User: The target is the chemotaxis protein CheW from Chloroflexus.

Target sequence: MSLLKPPPTAMVIVCRIGSRFVALPLHTVVHTARLGELTPPGDAPAVVCGIVSLQGTTVPVIDGRSLLGEPPAYDLDSHILLVTTDDDQSPEIGLLVDEVISLHRVDADGLAPLTHIDGFSCGVVNDLPQPALLLDVDELFAIAHGSTRD

Starting binder: MRYRVIEFKQQDGNQYYLVVYQNDKGEDLPRVFQKKDGKWIVFSFDEDTNKLIELDEDAPEGYYEALERYLNQ

Structure prediction before any mutation:
Amino acid sequence: MSLLKPPPTAMVIVCRIGSRFVALPLHTVVHTARLGELTPPGDAPAVVCGIVSLQGTTVPVIDGRSLLGEPPAYDLDSHILLVTTDDDQSPEIGLLVDEVISLHRVDADGLAPLTHIDGFSCGVVNDLPQPALLLDVDELFAIAHGSTRD
Amino acid sequence: MRYRVIEFKQQDGNQYYLVVYQNDKGEDLPRVFQKKDGKWIVFSFDEDTNKLIELDEDAPEGYYEALERYLNQ
Repeated sequence: MSLLKPPPTAMVIVCRIGSRFVALPLHTVVHTARLGELTPPGDAPAVVCGIVSLQGTTVPVIDGRSLLGEPPAYDLDSHILLVTTDDDQSPEIGLLVDEVISLHRVDADGLAPLTHIDGFSCGVVNDLPQPALLLDVDELFAIAHGSTRD
Repeated sequence: MRYRVIEFKQQDGNQYYLVVYQNDKGEDLPRVFQKKDGKWIVFSFDEDTNKLIELDEDAPEGYYEALERYLNQ
């Protein structure tokens, strides 16, 4: 009797940030929100463009363009992905993106591992029309909260 | 909360809404929705082709309630 195989690799949400594409594991995305007014960040890391309050929860929002070195540009059609690092589905960070593009299942062959040279990517999803950087949600959390690792 | 709503487009440029219901067994039961001509069109996501497949059935009521809450936020 052969061992039961695990299911195929995880689903991702693909987003556009400027001229570049990123992916987040679907299970880490709590929900989306349209860009509204952000509360100015206080003493926060430079890539944090604001704070959003949702149902009594406040979360820092990373400017995706700033993170990737794209020119800053906000408009009212931009989206915030509310993202979590844990199983209780409470949002912990927001990621400001220009567009939420697609739902996509990554095949085993469609993911190329990447060392964390940039500090926040852990792979490339290359079974898409345009390659997307797979973001490491734990690193995004550290970036947004000014990790004590500094 | 048992329903997650994620707004996205697909390759066709149309706006869709992914609604994920988590049942009492902890299983995720996704459906995809598009509002067209005042009506909700229901899709499933075909993981083998990465394409949306239109369904000719309605989703359970809770999915539509989650969509309305999301759209009215």

Reply: Every structure and binding outcome here is a prediction from a modeled interface, not a measurement.

User: What does Met1→Ser + Gln10→Gly do to the binder?

Reply: Both sit in loops: Met1 has no stable target contact, and Gln10 grazes CheW's Ile101 and Ser102. The pair is predicted to strengthen binding, so this variant becomes the parent for further mutations. Ser1 stays free and Gly10 only brushes Ile101, leaving the gain unexplained.

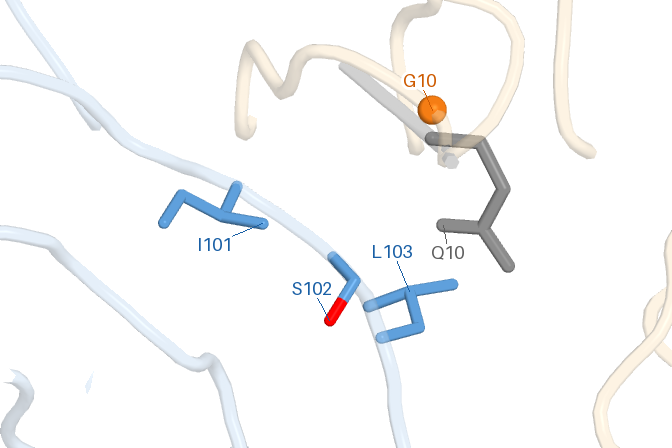
Gln10→Gly, with the old side chain gray, the new residue orange, and target Ile101, Ser102 and Leu103 blue. Here and below, any dashes link polar atoms that lie close in one sampled model; only those that persist from model to model count as bonds in the text.

User: What about Phe8→Val + Leu18→Arg?

Reply: Phe8, on strand 1, rests against target Val100 and Ser102; Leu18, on strand 2, meets target Leu26 and Leu103. The variant comes out far behind in the prediction, with no reliable placement. Burying a charge among leucines is a likely problem, though shrinking position 8 may contribute.

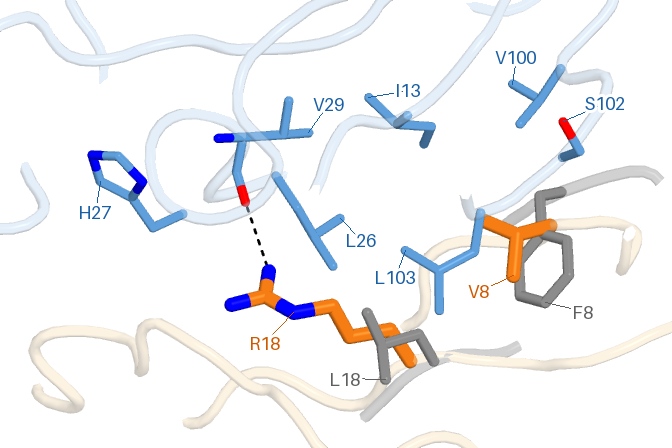
Phe8→Val + Leu18→Arg near target Leu26, Val100, Ser102 and Leu103.

User: And Val32→Leu + Asn50→Met?

Reply: The binder's Val32, on strand 3, makes no lasting contact. Asn50, on strand 5, lies against target His104 and Arg105, hydrogen-bonding to the histidine and the arginine's backbone. Predicted binding weakens sharply. The binder sits differently, with neither new residue engaged, perhaps because those hydrogen bonds anchored it.

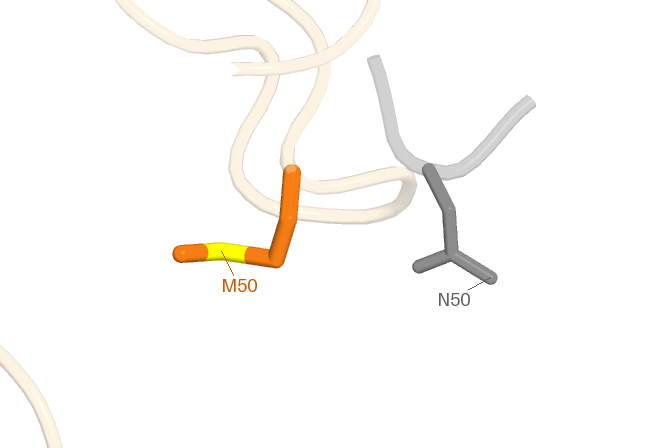
Asn50→Met, with the old binder overlaid on the new pose and no target residue close enough to draw.

User: How does Val5→Ser + Ile6→Val fare?

Reply: On strand 1, Val5 pairs backbone to backbone with target Thr32, while Ile6 nestles against target Ile13, Val29 and Thr32. This is predicted to weaken binding. Ser5 keeps the backbone bond, but Val6 reaches only Thr32, suggesting that it is too short to fill the site.

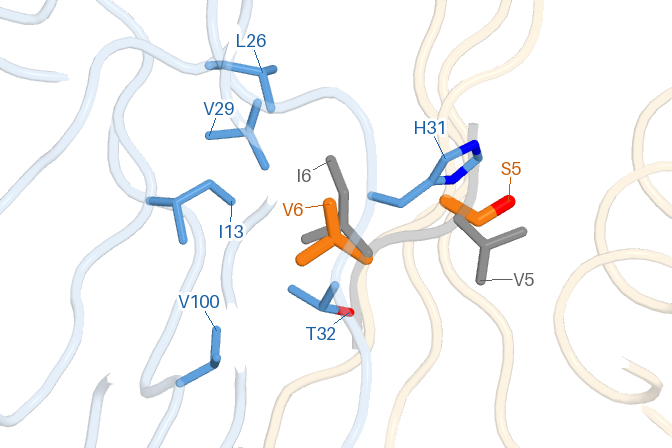
Val5→Ser + Ile6→Val near target Ile13, Val29 and Thr32.

User: What happens with Arg4→Leu + Ile6→Gln?

Reply: Arg4, also on strand 1, hydrogen-bonds to target Val29's backbone and leans on Val30; Ile6 fills its largely nonpolar site. The prediction puts this far behind, without a dependable binding arrangement. Leucine's side chain cannot hydrogen-bond and glutamine's is costly to bury, so either could be responsible.

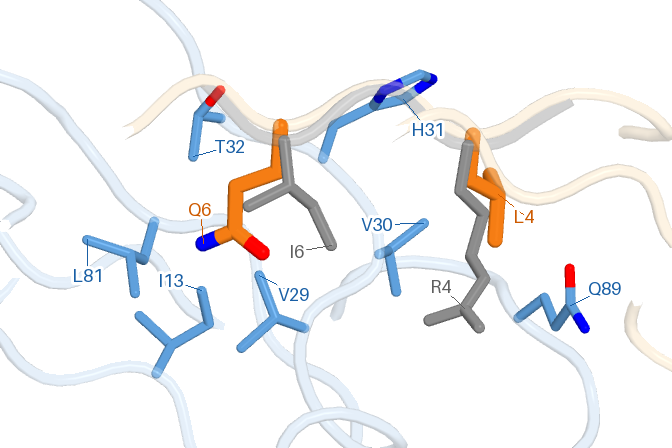
Arg4→Leu + Ile6→Gln overlaid on the parent's pose, near target Ile13, Val29, Val30 and Thr32.

User: And Lys9→Met + Tyr70→Trp?

Reply: Loop residue Lys9 shares a backbone bond with target Val100. Tyr70, on the helix, touches and hydrogen-bonds to target Thr32. Modeled binding weakens. Met9 retains the backbone bond, but Trp70 only skims Thr32, so losing tyrosine's hydroxyl may matter.

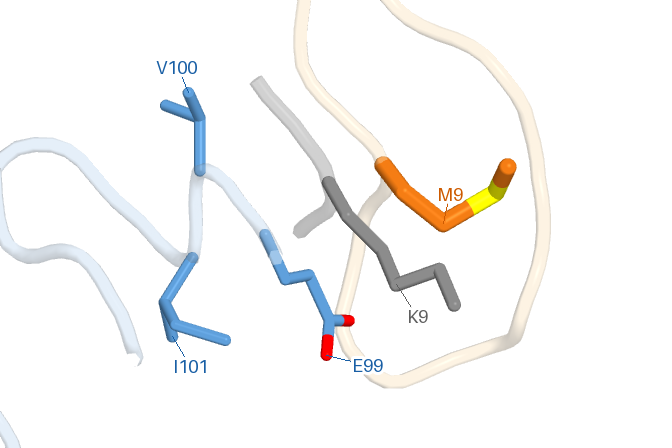
Lys9→Met beside target Glu99, Val100 and Ile101.

User: What about Tyr3→Asn + Phe8→Leu?

Reply: On strand 1, Tyr3 grazes target His31, and Phe8 contacts target Val100 and Ser102. Predicted binding is about the same, and the parent stays. Asn3 disengages and Leu8 keeps only Ser102, while binder Gln15 gains a hydrogen bond to target Arg34. Neither ring appears essential.

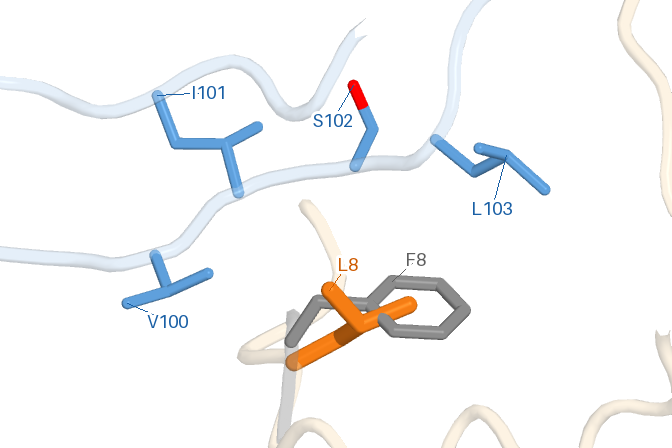
Phe8→Leu beside target Val100 through Leu103.

User: How about Tyr17→Glu + Phe45→Leu?

Reply: Tyr17, on strand 2, brushes target Arg34; Phe45, on strand 4, covers target Met11 and Leu103. The pair is predicted to weaken binding greatly, and no convincing pose emerges. Leucine may cover that nonpolar patch poorly, or glutamate may disturb the binder's sheet.

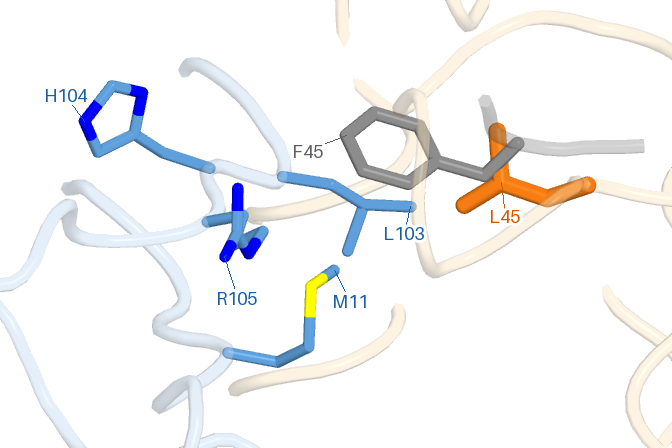
Phe45→Leu overlaid on the parent's pose, near target Met11, Leu103, His104 and Arg105.

User: What does Tyr16→Lys do?

Reply: Tyr16, on strand 2, has no persistent target contact. The variant comes out ahead in the prediction and becomes the parent. Lys16 has none either, so the effect is probably indirect. Binder Val20 replaces Leu18 against target Leu26, Phe45 reaches target His104, and Tyr70 bonds to target Thr32's backbone, although Lys9 loses its backbone bond.

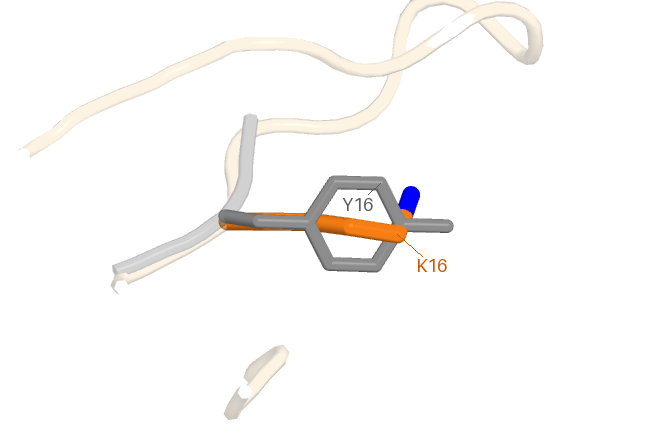
Tyr16→Lys, with no target residue near enough to show.

User: And Asn50→Met alone?

Reply: Asn50 still hydrogen-bonds to target His104 and the backbone of Arg105. Replacing it greatly weakens predicted binding. Met50 contacts target Met11, Leu103, His104 and Arg105, but forms neither bond. With the mutation isolated, it appears that broader packing cannot replace this amide's polar contacts.

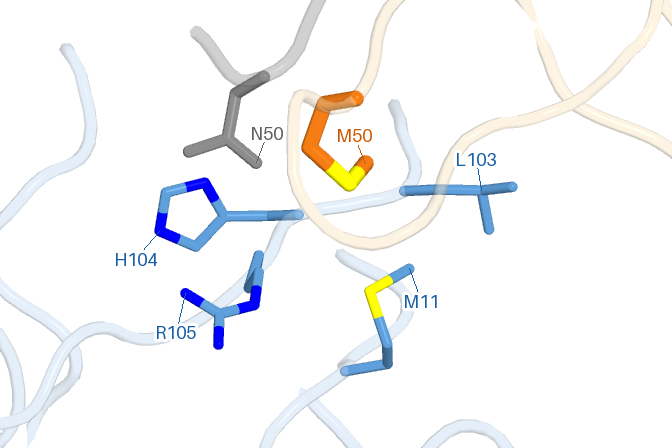
Asn50→Met beside target Met11, Leu103, His104 and Arg105.

User: What about Gln15→Glu + Tyr70→Gln?

Reply: Loop residue Gln15 hydrogen-bonds to target Arg34, and Tyr70 holds target Thr32 through packing and hydrogen bonds. This variant falls behind in the prediction. Glu15 makes a salt bridge with Arg34, but Gln70 hardly reaches target His31 and Thr32, and binder Val5 loses its backbone pairing. The losses around Thr32 probably outweigh the bridge.

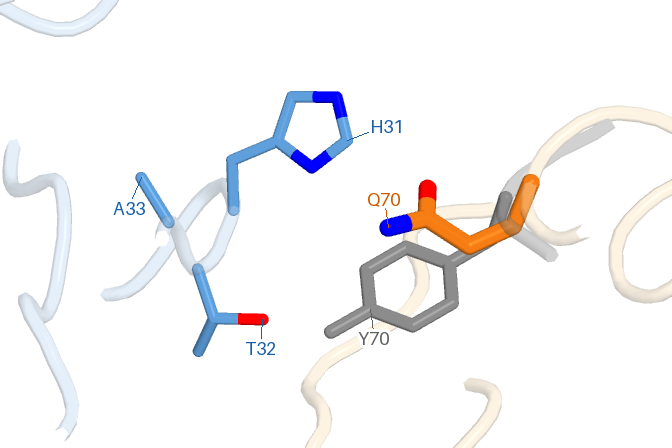
Tyr70→Gln near target His31, Thr32 and Ala33.

User: How does Ile6→Glu + Leu18→Met fare?

Reply: Ile6 sits against target Ile13, Val29 and Thr32, and Leu18 against target Leu103. Binding is predicted to weaken severely, with no trustworthy pose. Methionine remains nonpolar, so burying a carboxylate at position 6 is the likelier cause.

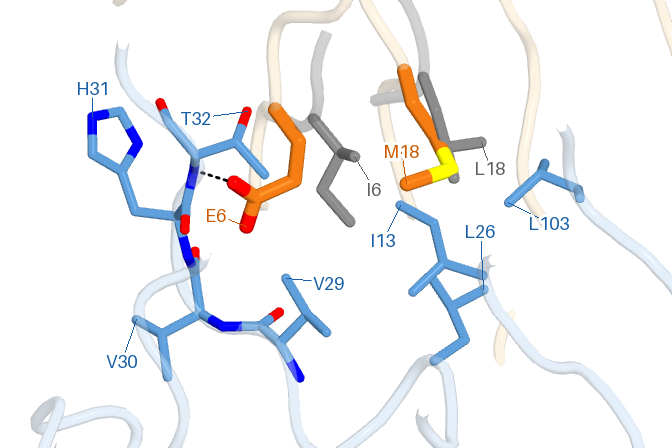
Ile6→Glu + Leu18→Met near target Ile13, Val29, Thr32 and Leu103.

User: And Glu7→Asp + Gln73→Tyr?

Reply: Glu7, on strand 1, bonds through its backbone to target Thr32, forms a salt bridge with Arg34 and touches His79. The binder's terminal Gln73 grazes Thr32. The variant comes out behind in the prediction. Asp7 keeps those contacts and adds a hydrogen bond to His79, whereas Tyr73 disengages and binder Tyr70 loses its packing against Thr32. The cost may therefore lie near the binder's end.

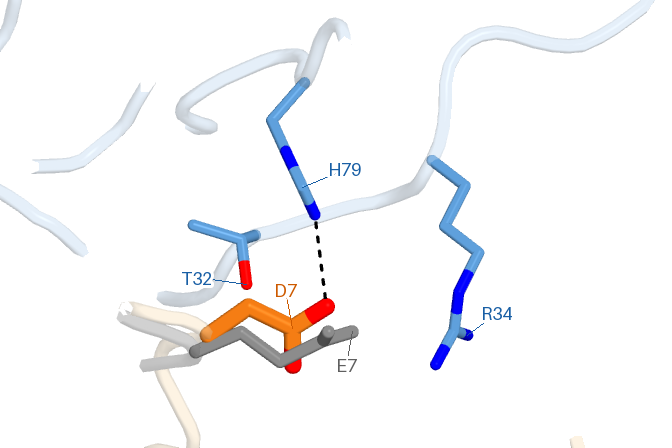
Glu7→Asp beside target Thr32, Arg34 and His79.

User: What does Val5→Thr do?

Reply: Val5 pairs with the backbone of target Thr32. The prediction is essentially level, so the parent is kept. Thr5 preserves the pairing and adds a backbone bond to target His31, consistent with a position that works mainly through its main chain.

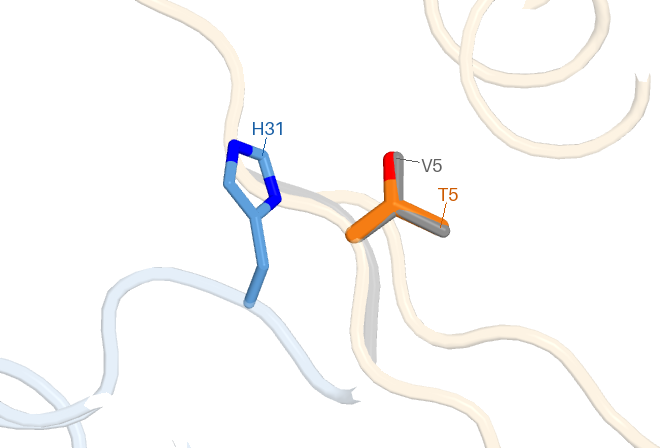
Val5→Thr beside target His31.

User: How about Glu7→Asp + Glu47→Asp?

Reply: Glu7 engages target Thr32, Arg34 and His79. Loop residue Glu47 touches target Met11 and Arg105, bonding to the latter through its own backbone. Predicted binding hardly changes, and neither mutation is retained. Asp7 loses the Arg34 salt bridge while Asp47 gains one with Arg105, possibly an even trade.

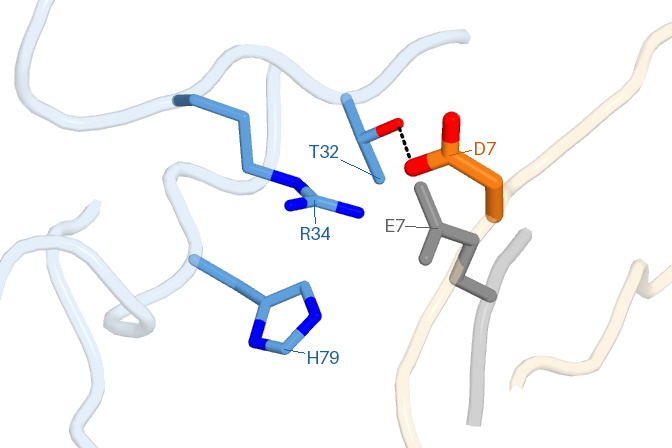
Glu7→Asp with target Thr32, Arg34 and His79.

User: And Ile6→Leu + Leu18→Thr?

Reply: Ile6 contacts target Ile13, Val29 and Thr32; Leu18 contacts target Leu103. The variant roughly ties in the prediction, leaving the parent in place. Leu6 meets target Val29, His31 and Thr32, while Thr18 just brushes Leu103. A sufficiently large nonpolar residue seems adequate at position 6, even without reaching Ile13.

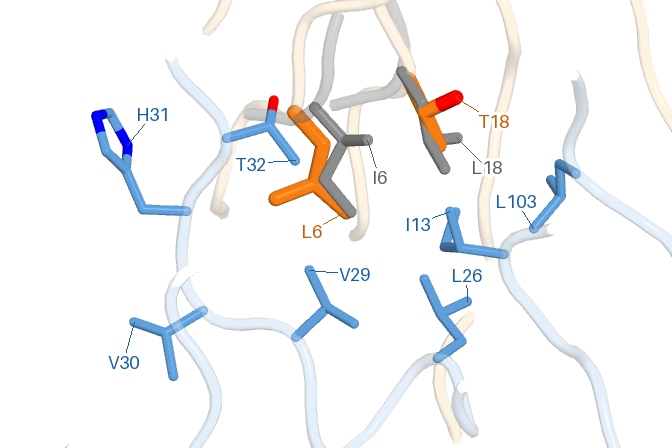
Ile6→Leu + Leu18→Thr near target Ile13, Val29, His31, Thr32 and Leu103.

User: What happens with Ile6→Arg + Glu7→Arg?

Reply: Ile6 occupies the patch at target Ile13 and Val29, and Glu7 pairs with target Arg34. Predicted binding is far weaker, and the binder cannot be placed reliably. Arg6 would bring charge into a nonpolar site and Arg7 could repel Arg34; both may contribute.

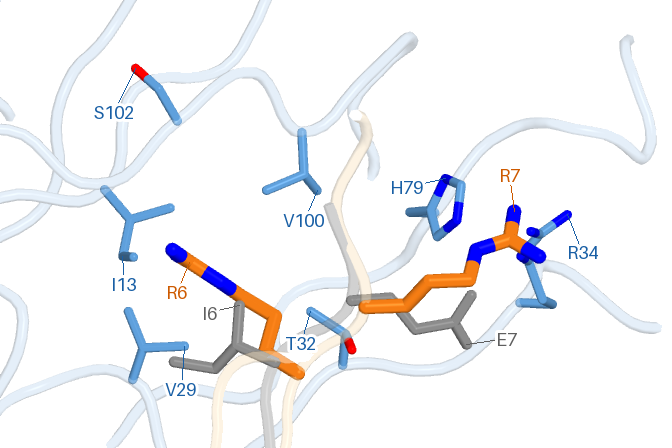
Ile6→Arg + Glu7→Arg overlaid on the parent's pose, near target Ile13, Val29, Arg34 and His79.

User: What about Phe8→Met + Gln22→Leu?

Reply: In this parent, Phe8 lies against target Val100 and Ile101, while Gln22, on strand 2, has no stable contact. The pair is predicted to strengthen binding and is carried forward. Met8 meets target Val100 and Ser102, binder Lys9 regains its backbone bond to Val100, and Glu7 adds packing against target Arg34. Flexible methionine may let the strand settle, though Leu22, still out of contact, could help indirectly.

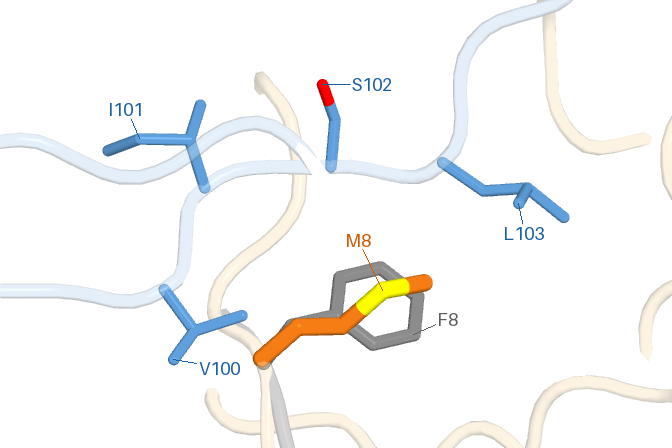
Phe8→Met beside target Val100 through Leu103.

User: Which design is best overall?

Reply: The one carrying Met1→Ser + Phe8→Met + Gln10→Gly + Tyr16→Lys + Gln22→Leu comes out far ahead of the start in the prediction, with a confidently modeled interface.

Final binder: SRYRVIEMKGQDGNQKYLVVYLNDKGEDLPRVFQKKDGKWIVFSFDEDTNKLIELDEDAPEGYYEALERYLNQ

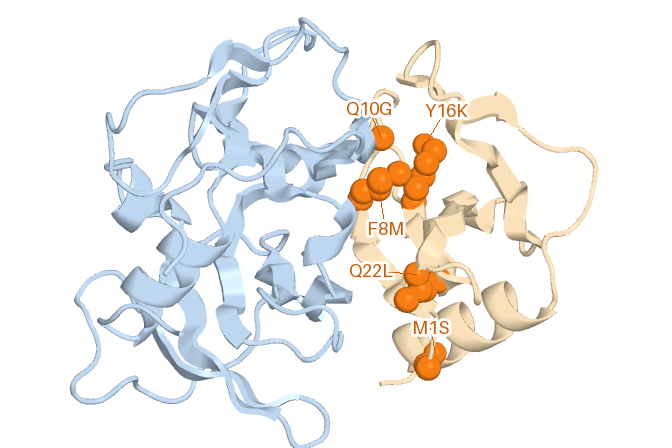
The final complex, with CheW pale blue, the binder pale orange, and side chains that differ from the start as orange spheres.

User: What does this target want from a binder?

Reply: The predictions favor a first strand and adjoining loop whose backbone bonds to CheW, joining binder positions 5, 9 and 10 to target Thr32, Val100 and Ile101. Position 6 suits isoleucine or leucine against target Val29, and position 7 an acidic residue near target Arg34. Position 8 accepts a sizeable nonpolar side chain, methionine in the best design.

Elsewhere, they most clearly favor keeping Asn50 for its hydrogen bonds to target His104 and Arg105. Paired mutations suggest also keeping Arg4 by target Val29's backbone, Phe45 over target Met11 and Leu103, and Tyr70 on target Thr32. Positions outside the contact surface can matter too, as binder Lys16 shows.

The predictions argue against methionine at 50 and, with the uncertainty of paired mutations, against shorter, polar or charged residues at 6, arginine at 7 or 18, and valine at 8.